Designing a nanobody against a germin-like protein

The target was a germin-like protein from land plants: MALLQYPPGTVNPPHTHPRGTELLFIIEGTLEVGLVDTTNKLFTNVLYKGDIFAFPKGLVHFQINNDKYQTVTALAAFSSSNAGLVRLPNTLFNSSAPISDEVLEISFGVSGDVVKALRAQFA

The starting binder was this nanobody, numbered sequentially along its chain: EVQLVESGGGLVQAGGSLRLSCVASGISLKHAQVAWYRQPPGNERDWVATIYYKRIRYADSVKGRFTVSRDNAKNTLYLQMNSLEPEDTATYYCWDLENQIWGQGTLVTVSS

Co-folded model of the target and the binder:
């Protein structure tokens, strides 16, 4: 199990745990969470002290602390000692060898200027 | 191994200024969500400020007096503290969201 803290205004960006389901328990504060299933349906919830939420293995999810002042404290447990982590923004725009502009332009349906701007945020 | 190391703490008179540093290794602060916290003697840690890319937030108690900045070339986060008051006395910590780690802290004492 791991003790997690989310300072005010922070986000754990969209990510996956390829090899483990995560169970999250709120100790203190209020945390908004989101989960996207394989049909691209978004499920969101606001979790309060004592609430539990499960992030199924492999699904894209995120957490955000929208509170202005309070840090959120939570416990996380994983179904695997090696759950893994794929952080989508970093994987797409800051991999060690870059995904080509062509792949990203086609995949997102955007111009090279947009792809370049997104990469620059990670450079 | 990911490490955060704070420095720059010390004794300063009320109304004075001090700049704290947090040097990171094993992560790039450019991409990190990093926060400053402080722990007054005998009290819990209080959030001070958070930085993520260009998004910066401050606790109301320090807004206008404290400024966070980052030097990506030195992989260092700064906390500029102006107009210090005795209630700002605390051990100041930097903290990284992704790795859930704290630095060792640096003590700031503000005397009247």

All structures and binding outcomes here were predicted by computer, and none was measured.

The first mutant, R55Y+R57I+L97K, decreased predicted affinity. In the starting parent, the binder's CDR2 arginines both lay against target G9, with R55 hydrogen-bonding to its backbone, while L97 in CDR3 rested on target Y6. The mutant could not be placed reliably on the target. Losing that bond or bringing a charge up to Y6 may have hurt, but neither was tested alone.

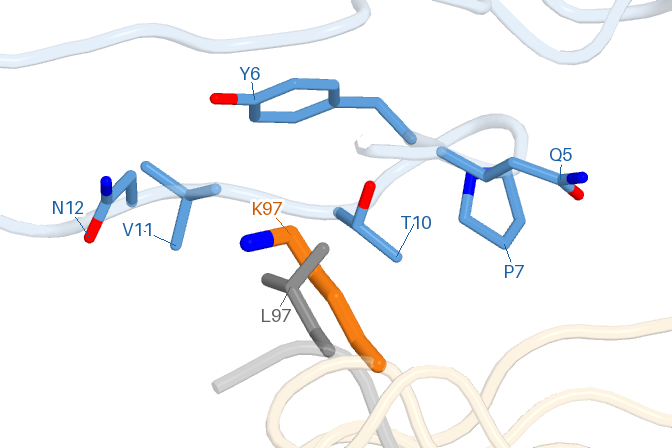
L97K is shown near target Y6, T10 and N12, with the old side chain gray, the new one orange and target residues blue. Dashes in these pictures mark polar contacts in a single prediction; the text follows the consensus of the predictions, so the two can differ.

R57K+E98L, on the same parent, was predicted to be damaging. In CDR3, E98 had formed a salt bridge with target R87, and leucine kept the contact without the charge pairing. K57 only grazed target P8, G9 and D67, and binder R55 stopped packing against G9. The missing salt bridge was a plausible cause, though the substitutions were not separated.

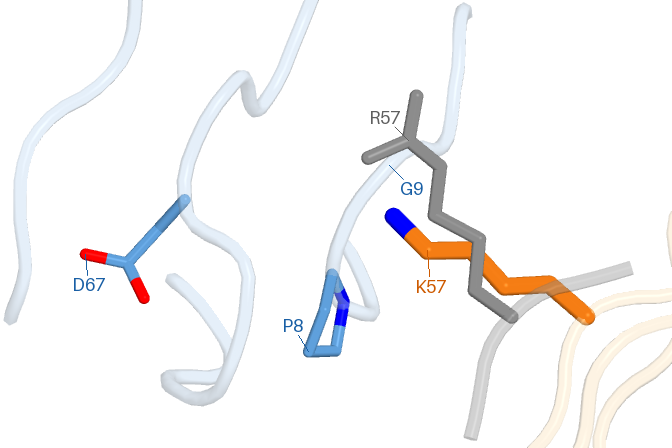
R57K is shown beside target P8, G9 and D67.

With Y52R+L97M, predicted affinity increased greatly. In CDR2, Y52 had leaned on target V11, whereas R52 hydrogen-bonded to the backbone of target G9, taking over from binder R55. Flexible M97 kept the contact with target Y6 and also reached T10 and N12. Binder Q100 and W102 settled against target Q5, although H31 lost its bond to target F122. Either substitution could have driven the gain, and this mutant became the parent.

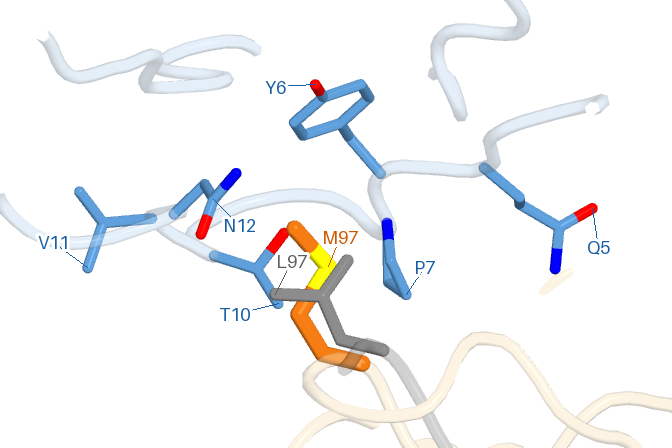
L97M is shown among target Y6, T10 and N12.

H31T+M97F decreased predicted affinity. T31 in CDR1 still met target F122, and F97 kept methionine's partners while adding target V11. However, binder Q100 and W102 no longer packed against target Q5. The rigid ring may have displaced its neighbours, or threonine may have been a poorer partner for F122.

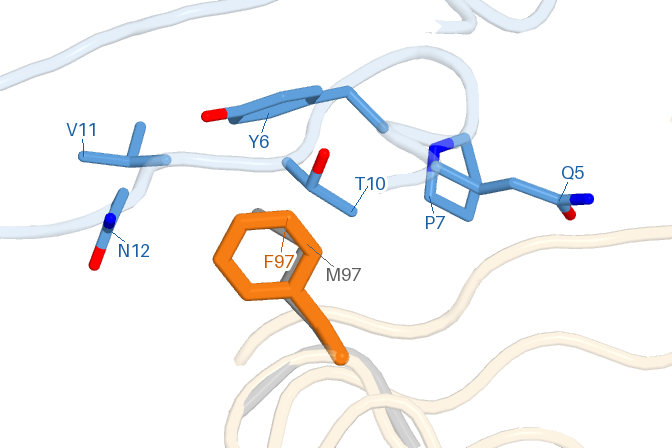
M97F is shown with target Y6, T10, V11 and N12.

Next came Q33R+R57Y+W95F, which was predicted to be damaging. R33 in CDR1 preserved glutamine's hold on target T10 and V11 and added P13, while F95 in CDR3 still covered target Q5 and P7. Y57, however, lost the hydrogen bond that this parent's arginine made to the backbone of target D67, and binder W102 left Q5. No single substitution could be blamed.

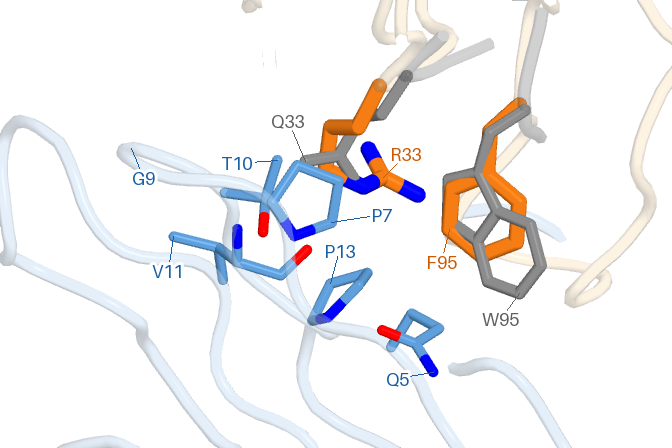
Q33R and W95F are shown with target Q5, P7, T10, V11 and P13.

W95N alone decreased predicted affinity. Tryptophan had spanned target Q5 and P7, but the small, polar asparagine scarcely reached P7. Binder M97 picked up target P7 and V11, and E98 shifted its packing from target R87 to P13. These adjustments did not compensate, suggesting that the site needed a broad ring, a common partner for proline.

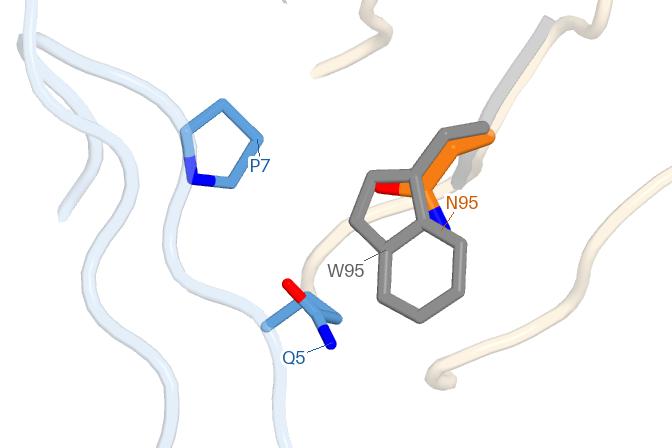
W95N is shown next to target Q5 and P7.

For K30V+T50E+R52P, predicted affinity decreased sharply, and no dependable complex emerged. In the parent, binder K30, T50 and R52 had hydrogen-bonded to the target backbone at A123, P8 and G9, respectively. Valine and proline side chains cannot make such bonds, and glutamate is a poor partner for a backbone carbonyl, so several anchors may have failed together.

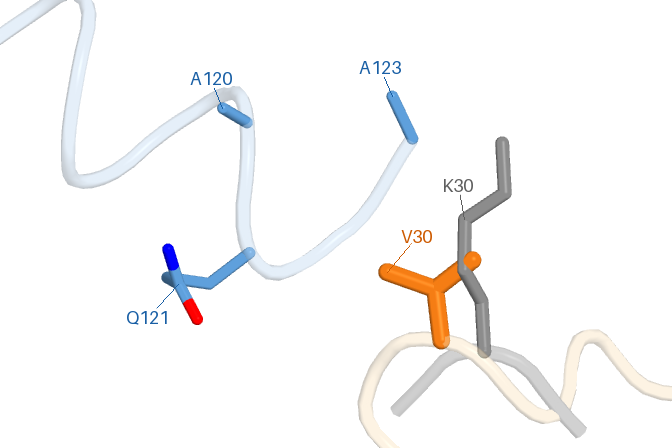
K30V is shown near target A120, Q121 and A123.

The CDR2 pair T50L+R57N was predicted to be damaging. L50 traded threonine's bond to the backbone of target P8 for packing against G9 and T10. The shorter N57 made no lasting contact, and binder Q100 stopped packing against target Q5. The added nonpolar contact apparently did not repay these losses.

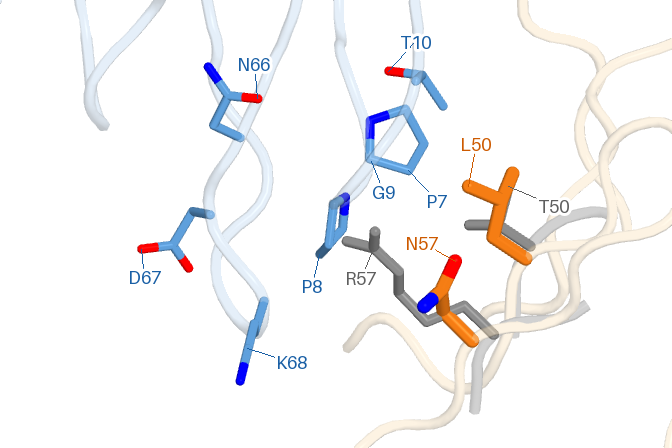
T50L and R57N are shown with target P8, G9, T10 and D67.

T50N+R57K+Y58H brought a large decrease in predicted affinity. N50 kept the bond to target P8 and added contact with P7, K57 moved from target G9 and D67 to P8, and H58, like tyrosine, only brushed target Y69. Binder Q100 and W102 lost their packing against target Q5, but these modest changes did not explain so large a drop.

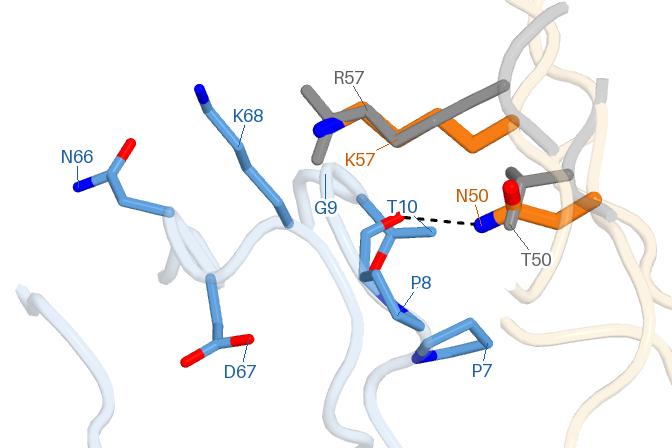
T50N and R57K are shown with target P7, P8, G9 and D67.

S28N, in CDR1, left predicted affinity essentially unchanged. Serine had no stable partner, and the longer asparagine reached the backbone of target A123 with a hydrogen bond, while binder Q100 lost its packing against target Q5. A bond to a probably mobile chain end may have been worth little. The parent was retained.

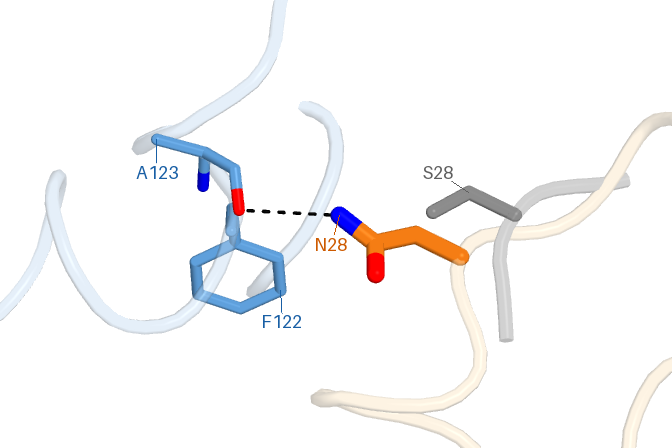
S28N is shown beside target F122 and A123.

Y58N was predicted to be tolerated, without a gain, and was not kept. Both side chains merely skimmed target Y69, so this CDR2 position seemed peripheral. Elsewhere, framework residue Y37 gained packing against target Q5 as binder Q100 lost it.

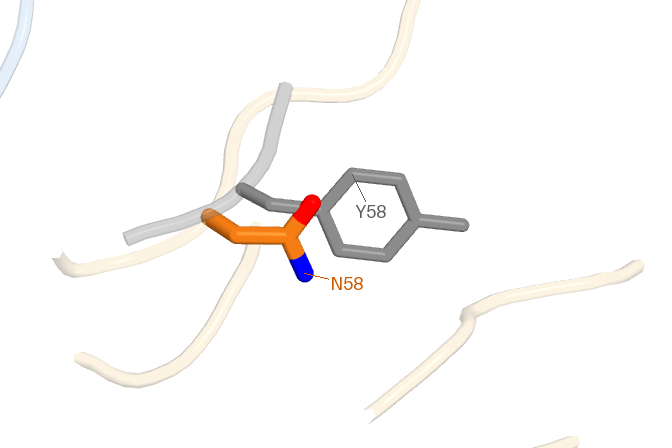
Y58N is shown with no target residue close enough to be drawn.

With W95Y, predicted affinity held about level, and the parent stayed. Tyrosine covered target Q5 and P7 as tryptophan had, and added a hydrogen bond to the Q5 backbone. Binder H31 and M97 gained contacts, while E98 and Q100 lost some packing. Set beside W95N, this suggested that an aromatic face mattered more than tryptophan itself.

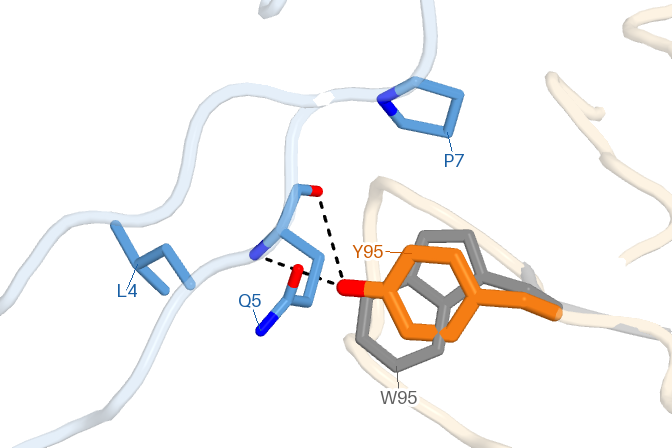
W95Y is shown with target L4, Q5 and P7.

A35T was predicted to be severely damaging. The methyl group of A35, at the end of CDR1, had sat directly against target P7, and with threonine no reliable binding arrangement was found. The likeliest reading was that this spot had no room for a larger, branched, polar side chain.

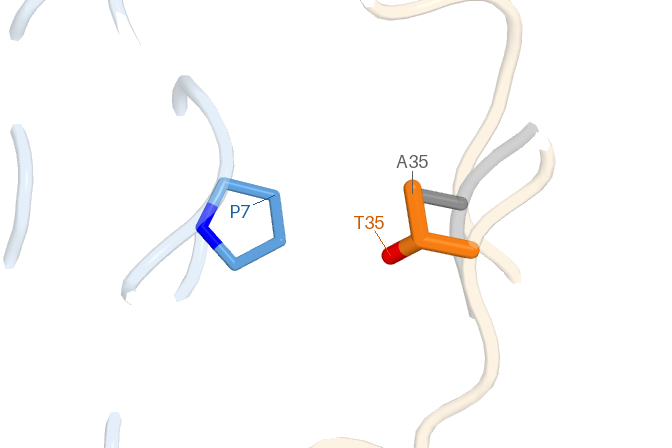
A35T is shown next to target P7.

Q100H decreased predicted affinity steeply. In CDR3, glutamine had lain along target L4 and Q5 and hydrogen-bonded to the Q5 backbone, whereas histidine kept only L4. Binder T50 also lost its bond to target P8, and new contacts from H31, W95 and M97 did not make up the difference. Glutamine's reach and flexible amide probably suited this target strand better than a ring did.

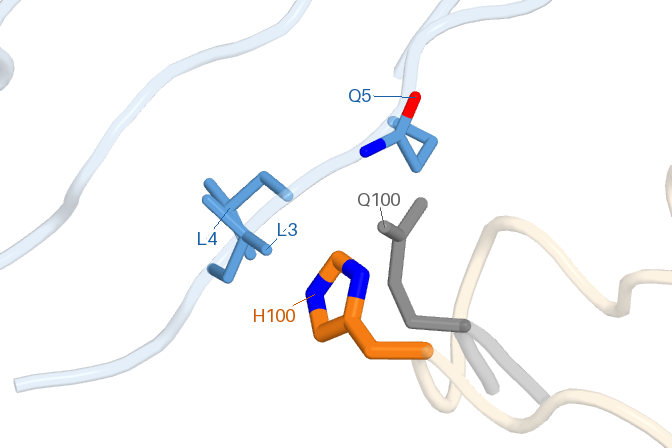
Q100H is shown alongside target L3, L4 and Q5.

R57L was predicted to be advantageous and gave the new parent. Leucine surrendered arginine's packing against target G9 and its bond to D67, touching P8 and G9 only lightly, while framework W47 gained contact with target K68. Removing a positive charge near K68 may have helped, though the contacts did not settle this. Evidently the D67 bond was dispensable, so its loss was a doubtful explanation for earlier decreases.

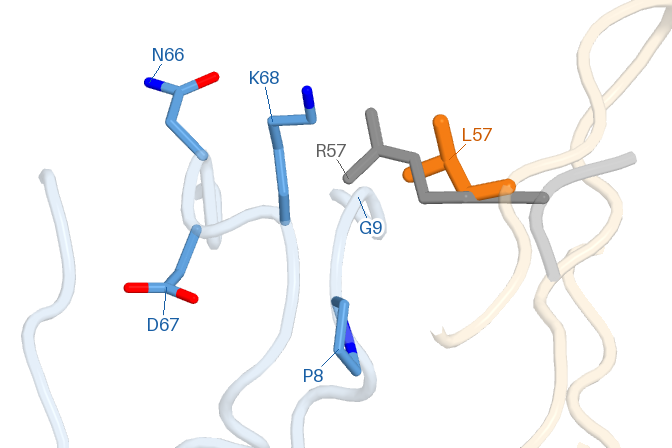
R57L is shown with target P8, G9, D67 and K68.

S28N was then tried on this parent, and predicted affinity stayed about the same. Serine's faint contact with target A123 became a hydrogen bond to its backbone. Once again an extra bond brought no clear benefit, and the parent stood.

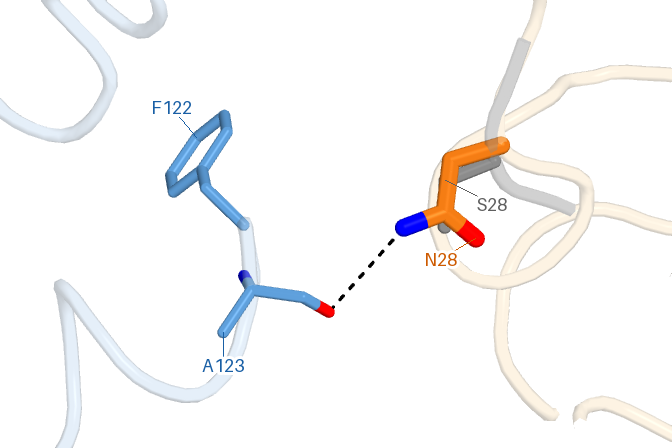
S28N is shown near target F122 and A123.

S28N+H31Q+R55P increased predicted affinity, and all three substitutions were kept. N28 now bonded to the backbones of both target F122 and A123, and Q31 preserved histidine's packing against Q121 and F122. P55, like the arginine it replaced, had no persistent contact, but nearby L57 settled onto target P8, perhaps because proline stiffened CDR2. Since S28N alone had been neutral, the gain appeared to require at least one of the other substitutions.

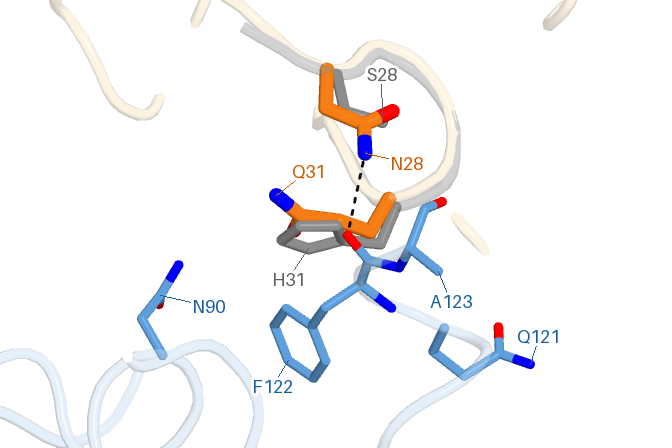
S28N and H31Q are shown with target N90, Q121, F122 and A123.

The best design overall carried S28N+H31Q+Y52R+R55P+R57L+L97M, with a confidently modelled interface and a predicted affinity far above that of the start: EVQLVESGGGLVQAGGSLRLSCVASGINLKQAQVAWYRQPPGNERDWVATIRYKPILYADSVKGRFTVSRDNAKNTLYLQMNSLEPEDTATYYCWDMENQIWGQGTLVTVSS

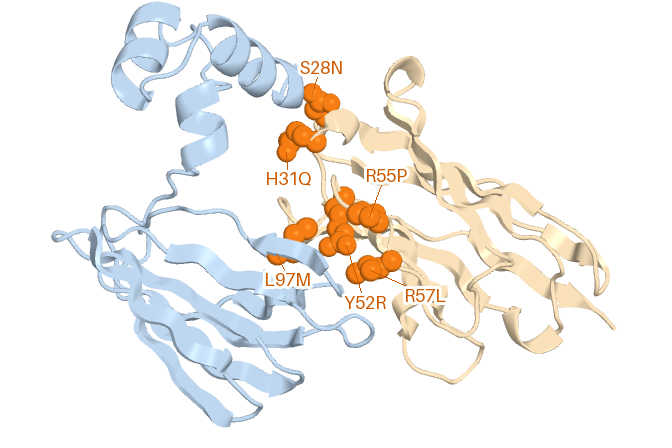
The whole final complex is shown with the target pale blue, the binder pale orange and the side chains that differ from the start as orange spheres.

The predictions favored a binder that fitted closely around the target stretch from L4 to N12. The clearest preferences were a small alanine at binder position 35 against target P7, tryptophan or tyrosine at 95 over Q5 and P7, and glutamine at 100 bonding to the Q5 backbone. With less direct support, they favored Q33, T50 and R52 as hydrogen-bonding partners for the target backbone, flexible M97 across target Y6, T10 and N12, and acidic E98 opposite target R87.

Around that core, leucine was preferred to arginine at binder position 57. Polar N28, K30 and Q31 held the target's C-terminal end, while framework Y37, W47 and D60 met the target loops around P7 and Y69. The predictions argued against extra bulk at 35, a small polar residue at 95 and histidine at 100 and, more tentatively, against replacing T50, removing the charge at 98 or stripping several backbone hydrogen bonds at once.